# Mutational analysis of a nanobody against CheY

The target was the bacterial chemotaxis response regulator CheY: MAKIMIIDDSLVARMSLKACIPKDAGHEIKEGNDGSVAIELYPTFQPDVTFMDLTMPGVDGMAALAEIRKLDPTARVIILTADIQTRTIERVMELGAFGLLKKPPVKDAVQAELNKALATEKQ

The starting binder was a 120-residue nanobody: QVQLVETGGGLVQAGGSLRLSCAASGNTSSIAWMGWFRQAPGKQRELVAAIFGSGLKVYADSVKGRFTISRDNTKGSVYLQMNSLKPEDTAVYYCAARAVGPGGRPKRYWGRGTQVTVSS

Predicted complex (target, then binder):
């Protein structure tokens, strides 16, 4: 059971992503529609995993990623983007993104990234 | 923590091929993504290719169509098939991974690197 934050300016995109997340695991999900909402919600919700759309009006996903990583160096942010250009990918990796999904996401891909993001250090 | 060991580098003539391998050990289940970076003398380290948890593959523009990244999920290994090699591909190639480290903090891990030299 984990706290999952989903940030995308499209309601349909958020609904589609939520449908990819196993409901029987009892995850708590909160949504936001832009990067400023993500930054404001982060410290109060304290998500274990954040799914972040890259292209949003106002505060975009790169800016939100950078701010969240400043607030919480342990943050595990999975970026969603339709733009897979090399420069864009290098930038999100540099900012400390934990993972990357191409839009539109599919269930197996979302679950693979979620499982990696929920993994813990084993001794 | 994760340890990365590269193999497969060497000297090859222009137009030739090499296959790099990177073996991961340690907490490999926590690996978020793996990839290859390279650094030529006097230059900054640059992304060559990466593969993410979802299976999404990305490539630098300079290697698209010539290099192919692949992954063996059961072994925690990643490979770089390098075809149609050019002298400008000469560099030390580093395996990299983002994985969960001590305290649950995501960290980027690096191998020691393997030299690739392409002669004309």
């Amino acid at each position: 059971m984990a706290k999952i934050m989903i940030i995308d300016d499209s309601l349909v995109a958020r609904m589609s992503l939520k449908a990819c997340i196993p409901k029987d695991a009892g995850h708590e999900i909160k949504e936001g529609n832009d990067g400023s909402v993500a930054i404001e919600l982060y410290p109060t919700f304290q998500p274990d995993v954040t799914f972040m759309d890259l292209t949003m009006p106002g505060v975009d996903g790169m800016a939100a990623l950078a701010e969240i990583r400043k607030l919480d160096p342990t943050a595990r942010v999975i970026i969603l983007t339709a733009d897979i250009q090399t420069r864009t990918i290098e930038r999100v990796m540099e900012l400390g993104a934990f993972g990357l999904l191409k839009k539109p996401p599919v269930k197996d891909a979302v679950q693979a990234e979620l499982n990696k993001a929920l993994a813990t250090e084993k001794q | 923590q994760v340890q990365l060991v590269e193999t497969g580098g060497g000297l090859v003539q222009a137009g030739g091929s090499l296959r790099l391998s990177c073996a991961a050990s340690g907490n490999t289940s926590s690996i978020a993504w793996m990839g290859w970076f390279r650094q030529a003398p006097g230059k900054q380290r640059e992304l060559v290719a990466a593969i993410f948890g979802s299976g999404l593959k990305v490539y630098a523009d300079s290697v698209k169509g010539r290099f192919t990244i692949s992954r063996d999920n059961t072994k925690g290994s990643v490979y770089l098939q390098m075809n149609s090699l050019k002298p400008e591909d000469t560099a030390v190639y580093y395996c990299a991974a983002r994985a969960v480290g001590p305290g649950g903090r995501p960290k980027r891990y690096w191998g020691r690197g393997t030299q690739v030299t392409v002669s004309s």

The site centred on hydrophobic CheY residues, I89 and M93 on a helix, F98 in a loop and L100 on a strand, bordered by the charged R69, E113 and K116. All structures and binding effects described here were predicted by computation, and none was measured. Numbering is sequential along each chain, and residues belong to the nanobody unless marked as the target's or CheY's. Each candidate was made from, and compared with, the current lead, initially the starting binder.

## The hydrophobic face and its margins

S29->E in CDR1 with A50->W in CDR2 gave a far poorer predicted binder. S29 had only grazed target K116, A119 and K122, and A50 had grazed target M93. No reliable complex emerged. Tryptophan may have crowded the hydrophobic centre, but neither mutation was tested alone.

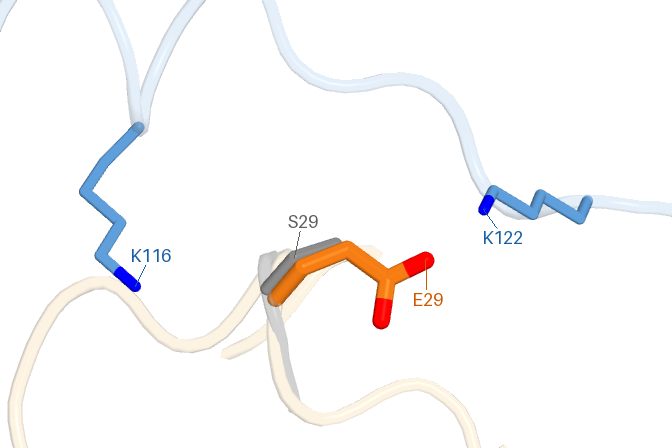
S29->E beside target K116 and K122, with the old side chain gray, the new one orange and target residues blue. These views use one predicted model apiece and draw its polar contacts as dashes; a bond that most other predictions lack is treated as absent in the text.

With R105->Q and R108->Y in CDR3, predicted affinity fell. Q105 packed against target P73, whereas R105 had only brushed target T74, and Y108 retained the hydrogen bond to the backbone of target M93. Other contacts shifted in both directions, leaving no clear cause.

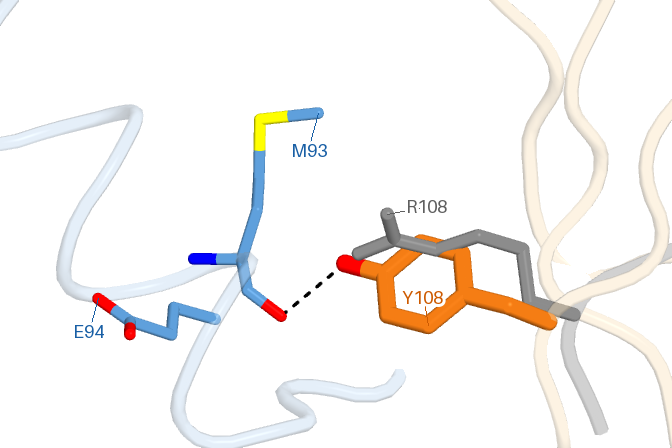
R108->Y with target M93 and E94.

For L56->Y in CDR2, the predicted effect was strongly negative. Both side chains lay against target L100 and K102, so the contacts did not explain the loss. The aromatic ring perhaps fitted this surface less well than leucine.

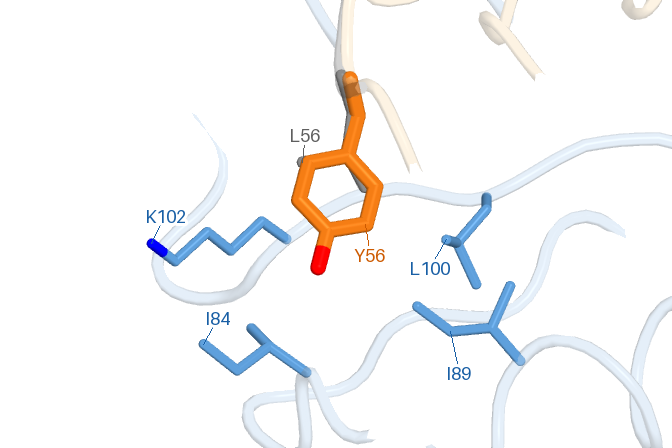
L56->Y among target I84, I89, L100 and K102.

## CDR1 and CDR2 along the strand and charged helix

I31->A in CDR1 sharply lowered predicted affinity. Its backbone hydrogen bond to target K116 survived, but N27 stopped packing against target E121, and framework R71 came near the like-charged target K116. Isoleucine may have supported the loop's shape from within.

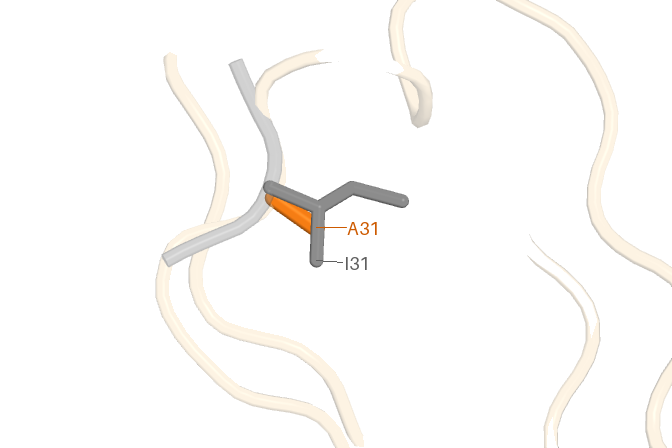
I31->A, with no target residue near enough to be drawn.

Combining W33->T in CDR1 with S54->T in CDR2 produced a much poorer predicted binder. W33 had covered target M93, while S54 had rested against target A109 and E113, bonding to the latter through its backbone. The candidate could not be placed with confidence. Removing a large ring from the methionine was a plausible cause, as was branching at position 54.

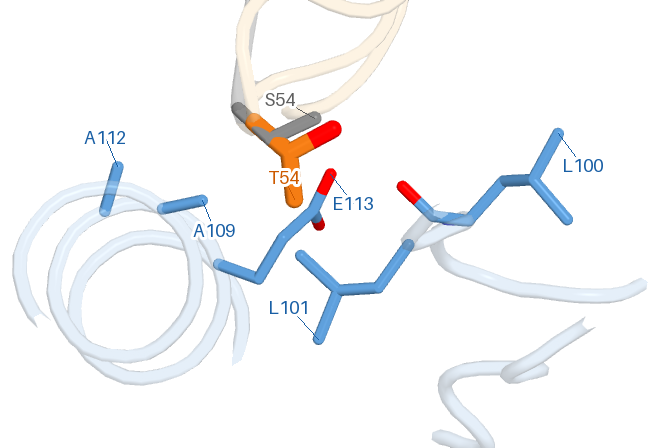
S54->T, superimposed on the earlier design's pose, with target L100, L101, A109, A112 and E113.

N27->S in CDR1, paired with L56->Y, had a strongly negative predicted effect. S27 preserved the hydrogen bond and packing with target E121, and Y56 still met target L100 and K102. Given its effect alone, the tyrosine probably sufficed to cause the loss.

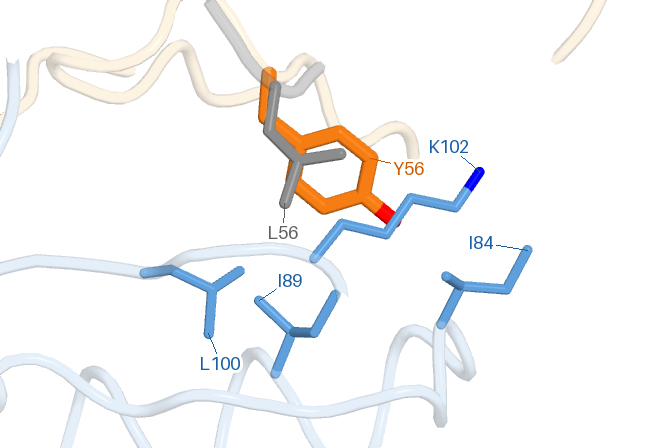
L56->Y with target I84, I89, L100 and K102.

After F52->Y and G53->F in CDR2, predicted affinity fell steeply. F52 had lain across target M93, G99 and L100, and the G53 backbone had bonded to target E113. No dependable binding mode remained. A hydroxyl in a nonpolar patch, or a ring forced against the helix, could each have been responsible.

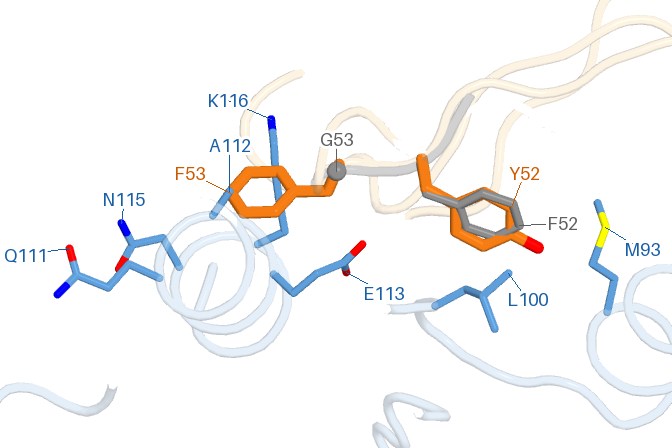
F52->Y and G53->F, superimposed on the earlier design's pose, with target M93, L100, E113 and K116.

With S29->T in CDR1 and G53->A in CDR2, predicted affinity rose. Position 29, previously in slight contact, formed a backbone hydrogen bond to target K116. A53 kept its backbone bond and added packing against target E113 and K116, suggesting room for a methyl group beside the helix. Elsewhere, R98 gained a bond to the target M93 backbone, while Q1 lost its bond to target E121 and V100 its packing against target F98. Neither mutation could be credited alone, and both passed into the current lead.

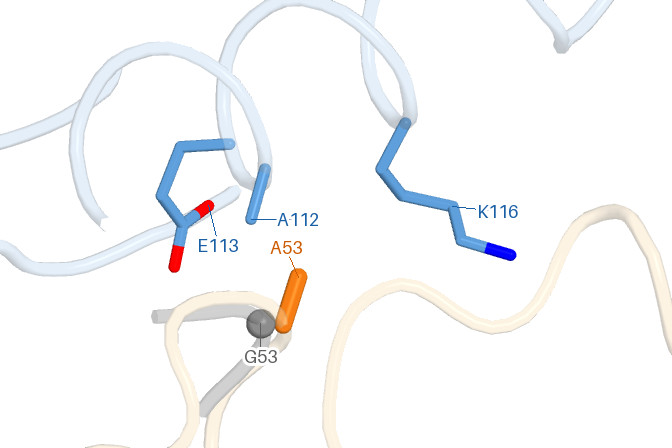
G53->A beside target A112, E113 and K116.

## Around target F98 and the adjoining helix

S30->K in CDR1 with V100->S in CDR3 made a far poorer predicted binder. S30 had skimmed target T120, against which V100 was packed. The resulting complex was too uncertain to interpret. Serine may have sacrificed nonpolar contact, or lysine may have been repelled by target K116.

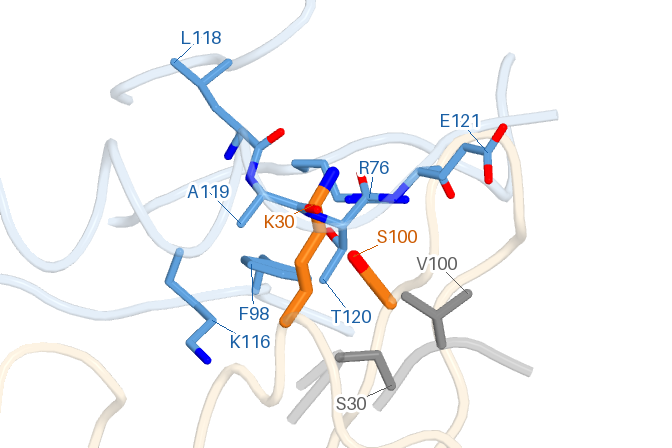
V100->S and S30->K, superimposed on the earlier design's pose, with target R76, F98, K116 and T120.

The predicted effect of A32->L in CDR1 with R105->P in CDR3 was strongly negative. A32 had sat against target F98 and R105 against target P73, and no trustworthy arrangement replaced these contacts. Leucine was possibly too large, although proline could also have distorted CDR3.

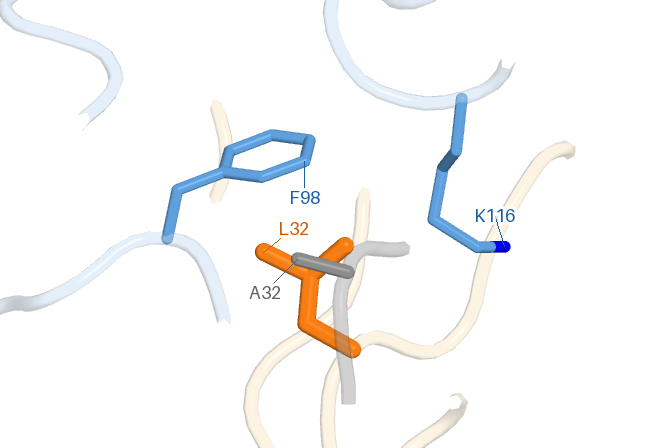
A32->L with target F98 and K116.

S54->I and L56->H, both in CDR2, greatly reduced predicted affinity. The original residues had spanned target A109, E113, L100 and K102, and the candidate had no convincing orientation. The result was consistent with a dislike of branching at position 54, of aromatic rings at position 56, or both.

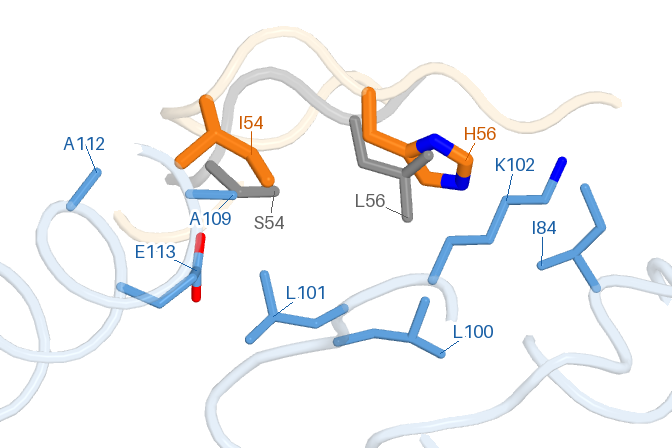
S54->I and L56->H with target L100, K102, A109 and E113.

A32->S in CDR1 yielded a better predicted binder. Serine kept alanine's packing against target F98 and added a hydrogen bond to that residue's backbone. Its hydroxyl apparently found a polar partner while adding little bulk. R98 also rearranged, moving a hydrogen bond from the backbone of target M93 to that of target G96. S32 was carried forward in the current lead.

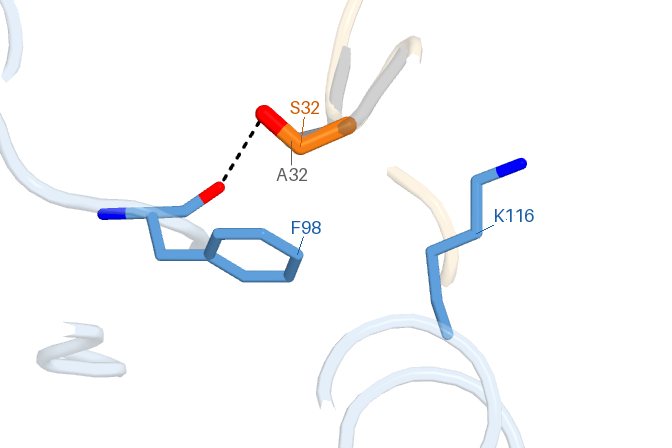
A32->S with target F98 and K116.

## CDR3 and the target F98 flank

For R98->G with P106->L in CDR3, the predicted effect was positive. R98 had bonded to the backbones of target G96 and A97 and packed against target A97 and F98, but it also held a positive charge near target R69. Glycine made no lasting contact. Whereas P106 had only leaned on target P73, L106 packed against target R69 and F98, and its backbone bonded to target R69 and the target P73 backbone.

Framework L47 also gained packing against target T86 and I89, although F52 and R108 lost contacts with target M93. Relief of charge repulsion and the new leucine contacts plausibly outweighed the losses, but their shares were not separated. Both mutations joined the current lead.

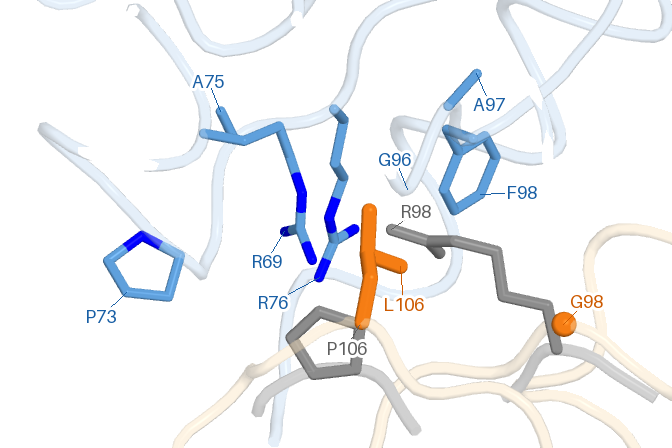
P106->L and R98->G with target R69, P73, G96, A97 and F98.

When S32->K in CDR1 accompanied R108->G in CDR3, predicted affinity fell sharply. The mutations removed the hydroxyl beside target F98 and the side chain resting on target E94, and no reliable complex was obtained. Lysine may have been too long and too near target K116, though the glycine could also have contributed.

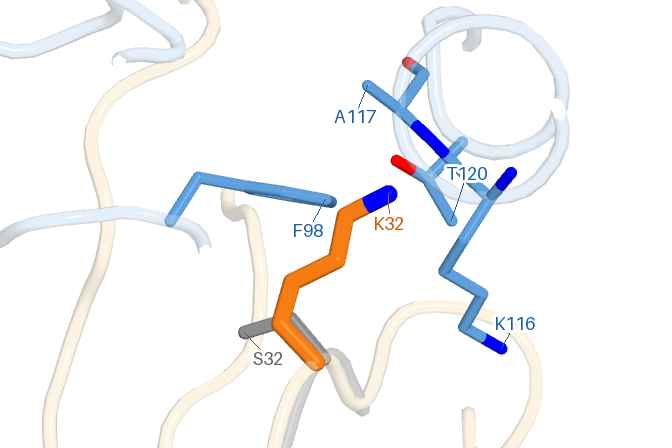
S32->K, superimposed on the earlier design's pose, with target F98, K116, A117 and T120.

V100->I in CDR3 left predicted affinity essentially unchanged. Isoleucine retained valine's contact with target T120 and also reached target R76 and F98. The broader contact brought no evident benefit, and the current lead kept valine.

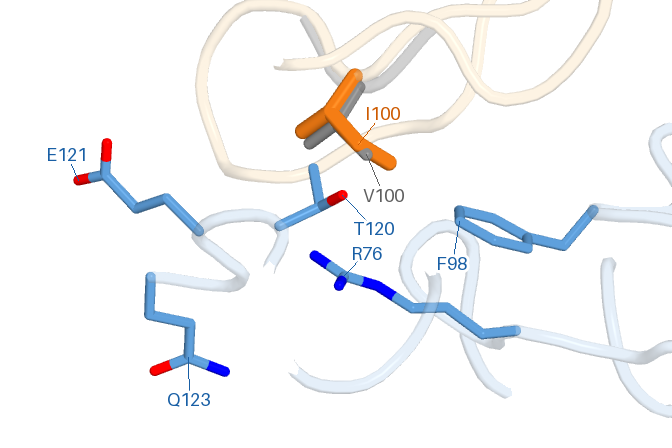
V100->I among target R76, F98, T120, E121 and Q123.

## CDR2 against the target strand

S54->D in CDR2 gave a much poorer predicted binder. Serine's packing against target A109 and its backbone bond to target E113 gave way to contact with target L101. T29 also lost its bond to target K116, and S32 its packing against target F98. Repulsion between aspartate and target E113 probably shifted the binder.

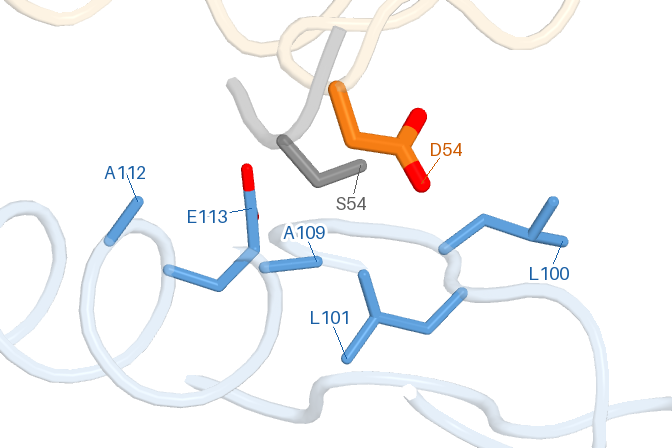
S54->D with target L100, L101, A109, A112 and E113.

F52->L in CDR2 with R105->G in CDR3 had a negative predicted effect. Leucine retained contact with target L100 but not target G99, and G105 only brushed target P73, where arginine had packed. L47 also lost its packing against target M93, as did L56 against target L100 and K102. The smaller side chains seemed to loosen the interface, though neither was tested separately.

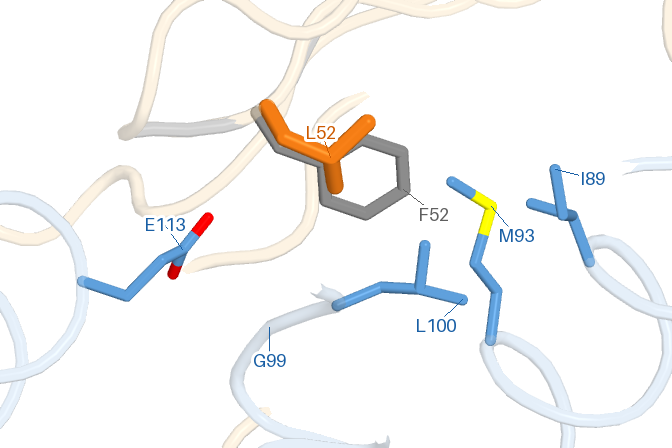
F52->L with target I89, M93, G99, L100 and E113.

## The interface as a whole

The best design carried S29->T, A32->S, G53->A, R98->G and P106->L. It was a far better predicted binder than the starting nanobody, and its interface was modelled with confidence.

Its sequence was: QVQLVETGGGLVQAGGSLRLSCAASGNTTSISWMGWFRQAPGKQRELVAAIFASGLKVYADSVKGRFTISRDNTKGSVYLQMNSLKPEDTAVYYCAAGAVGPGGRLKRYWGRGTQVTVSS

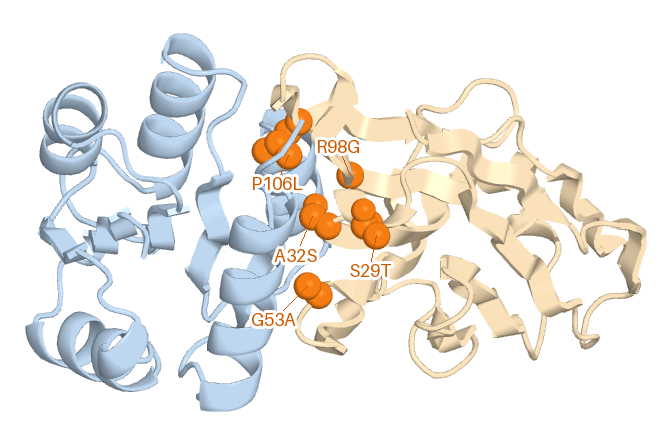
The final complex, with CheY pale blue, the nanobody pale orange and side chains differing from the start as orange spheres.

The predictions favored a hydrophobic centre, with W33, F37 and L47 around target M93, and F52 and L56 along the strand bearing target L100. Beside it they favored small residues: S32 bonding to the backbone of target F98, and A53 and S54 close against the helix bearing target E113. T29 and I31 held target K116 through their backbones, yet isoleucine was strongly preferred to alanine at position 31. In CDR3, the predictions preferred G98 together with L106 near target R69 and F98, and accepted valine or isoleucine at position 100.

They disfavored tyrosine at position 56 and aspartate at position 54. Less certainly, because the evidence came from paired mutations, they also argued against bulk at positions 32, 50 and 53, branching at 54, smaller side chains at 33 and 52, replacement of R105 or R108, and positive charge beside target R69.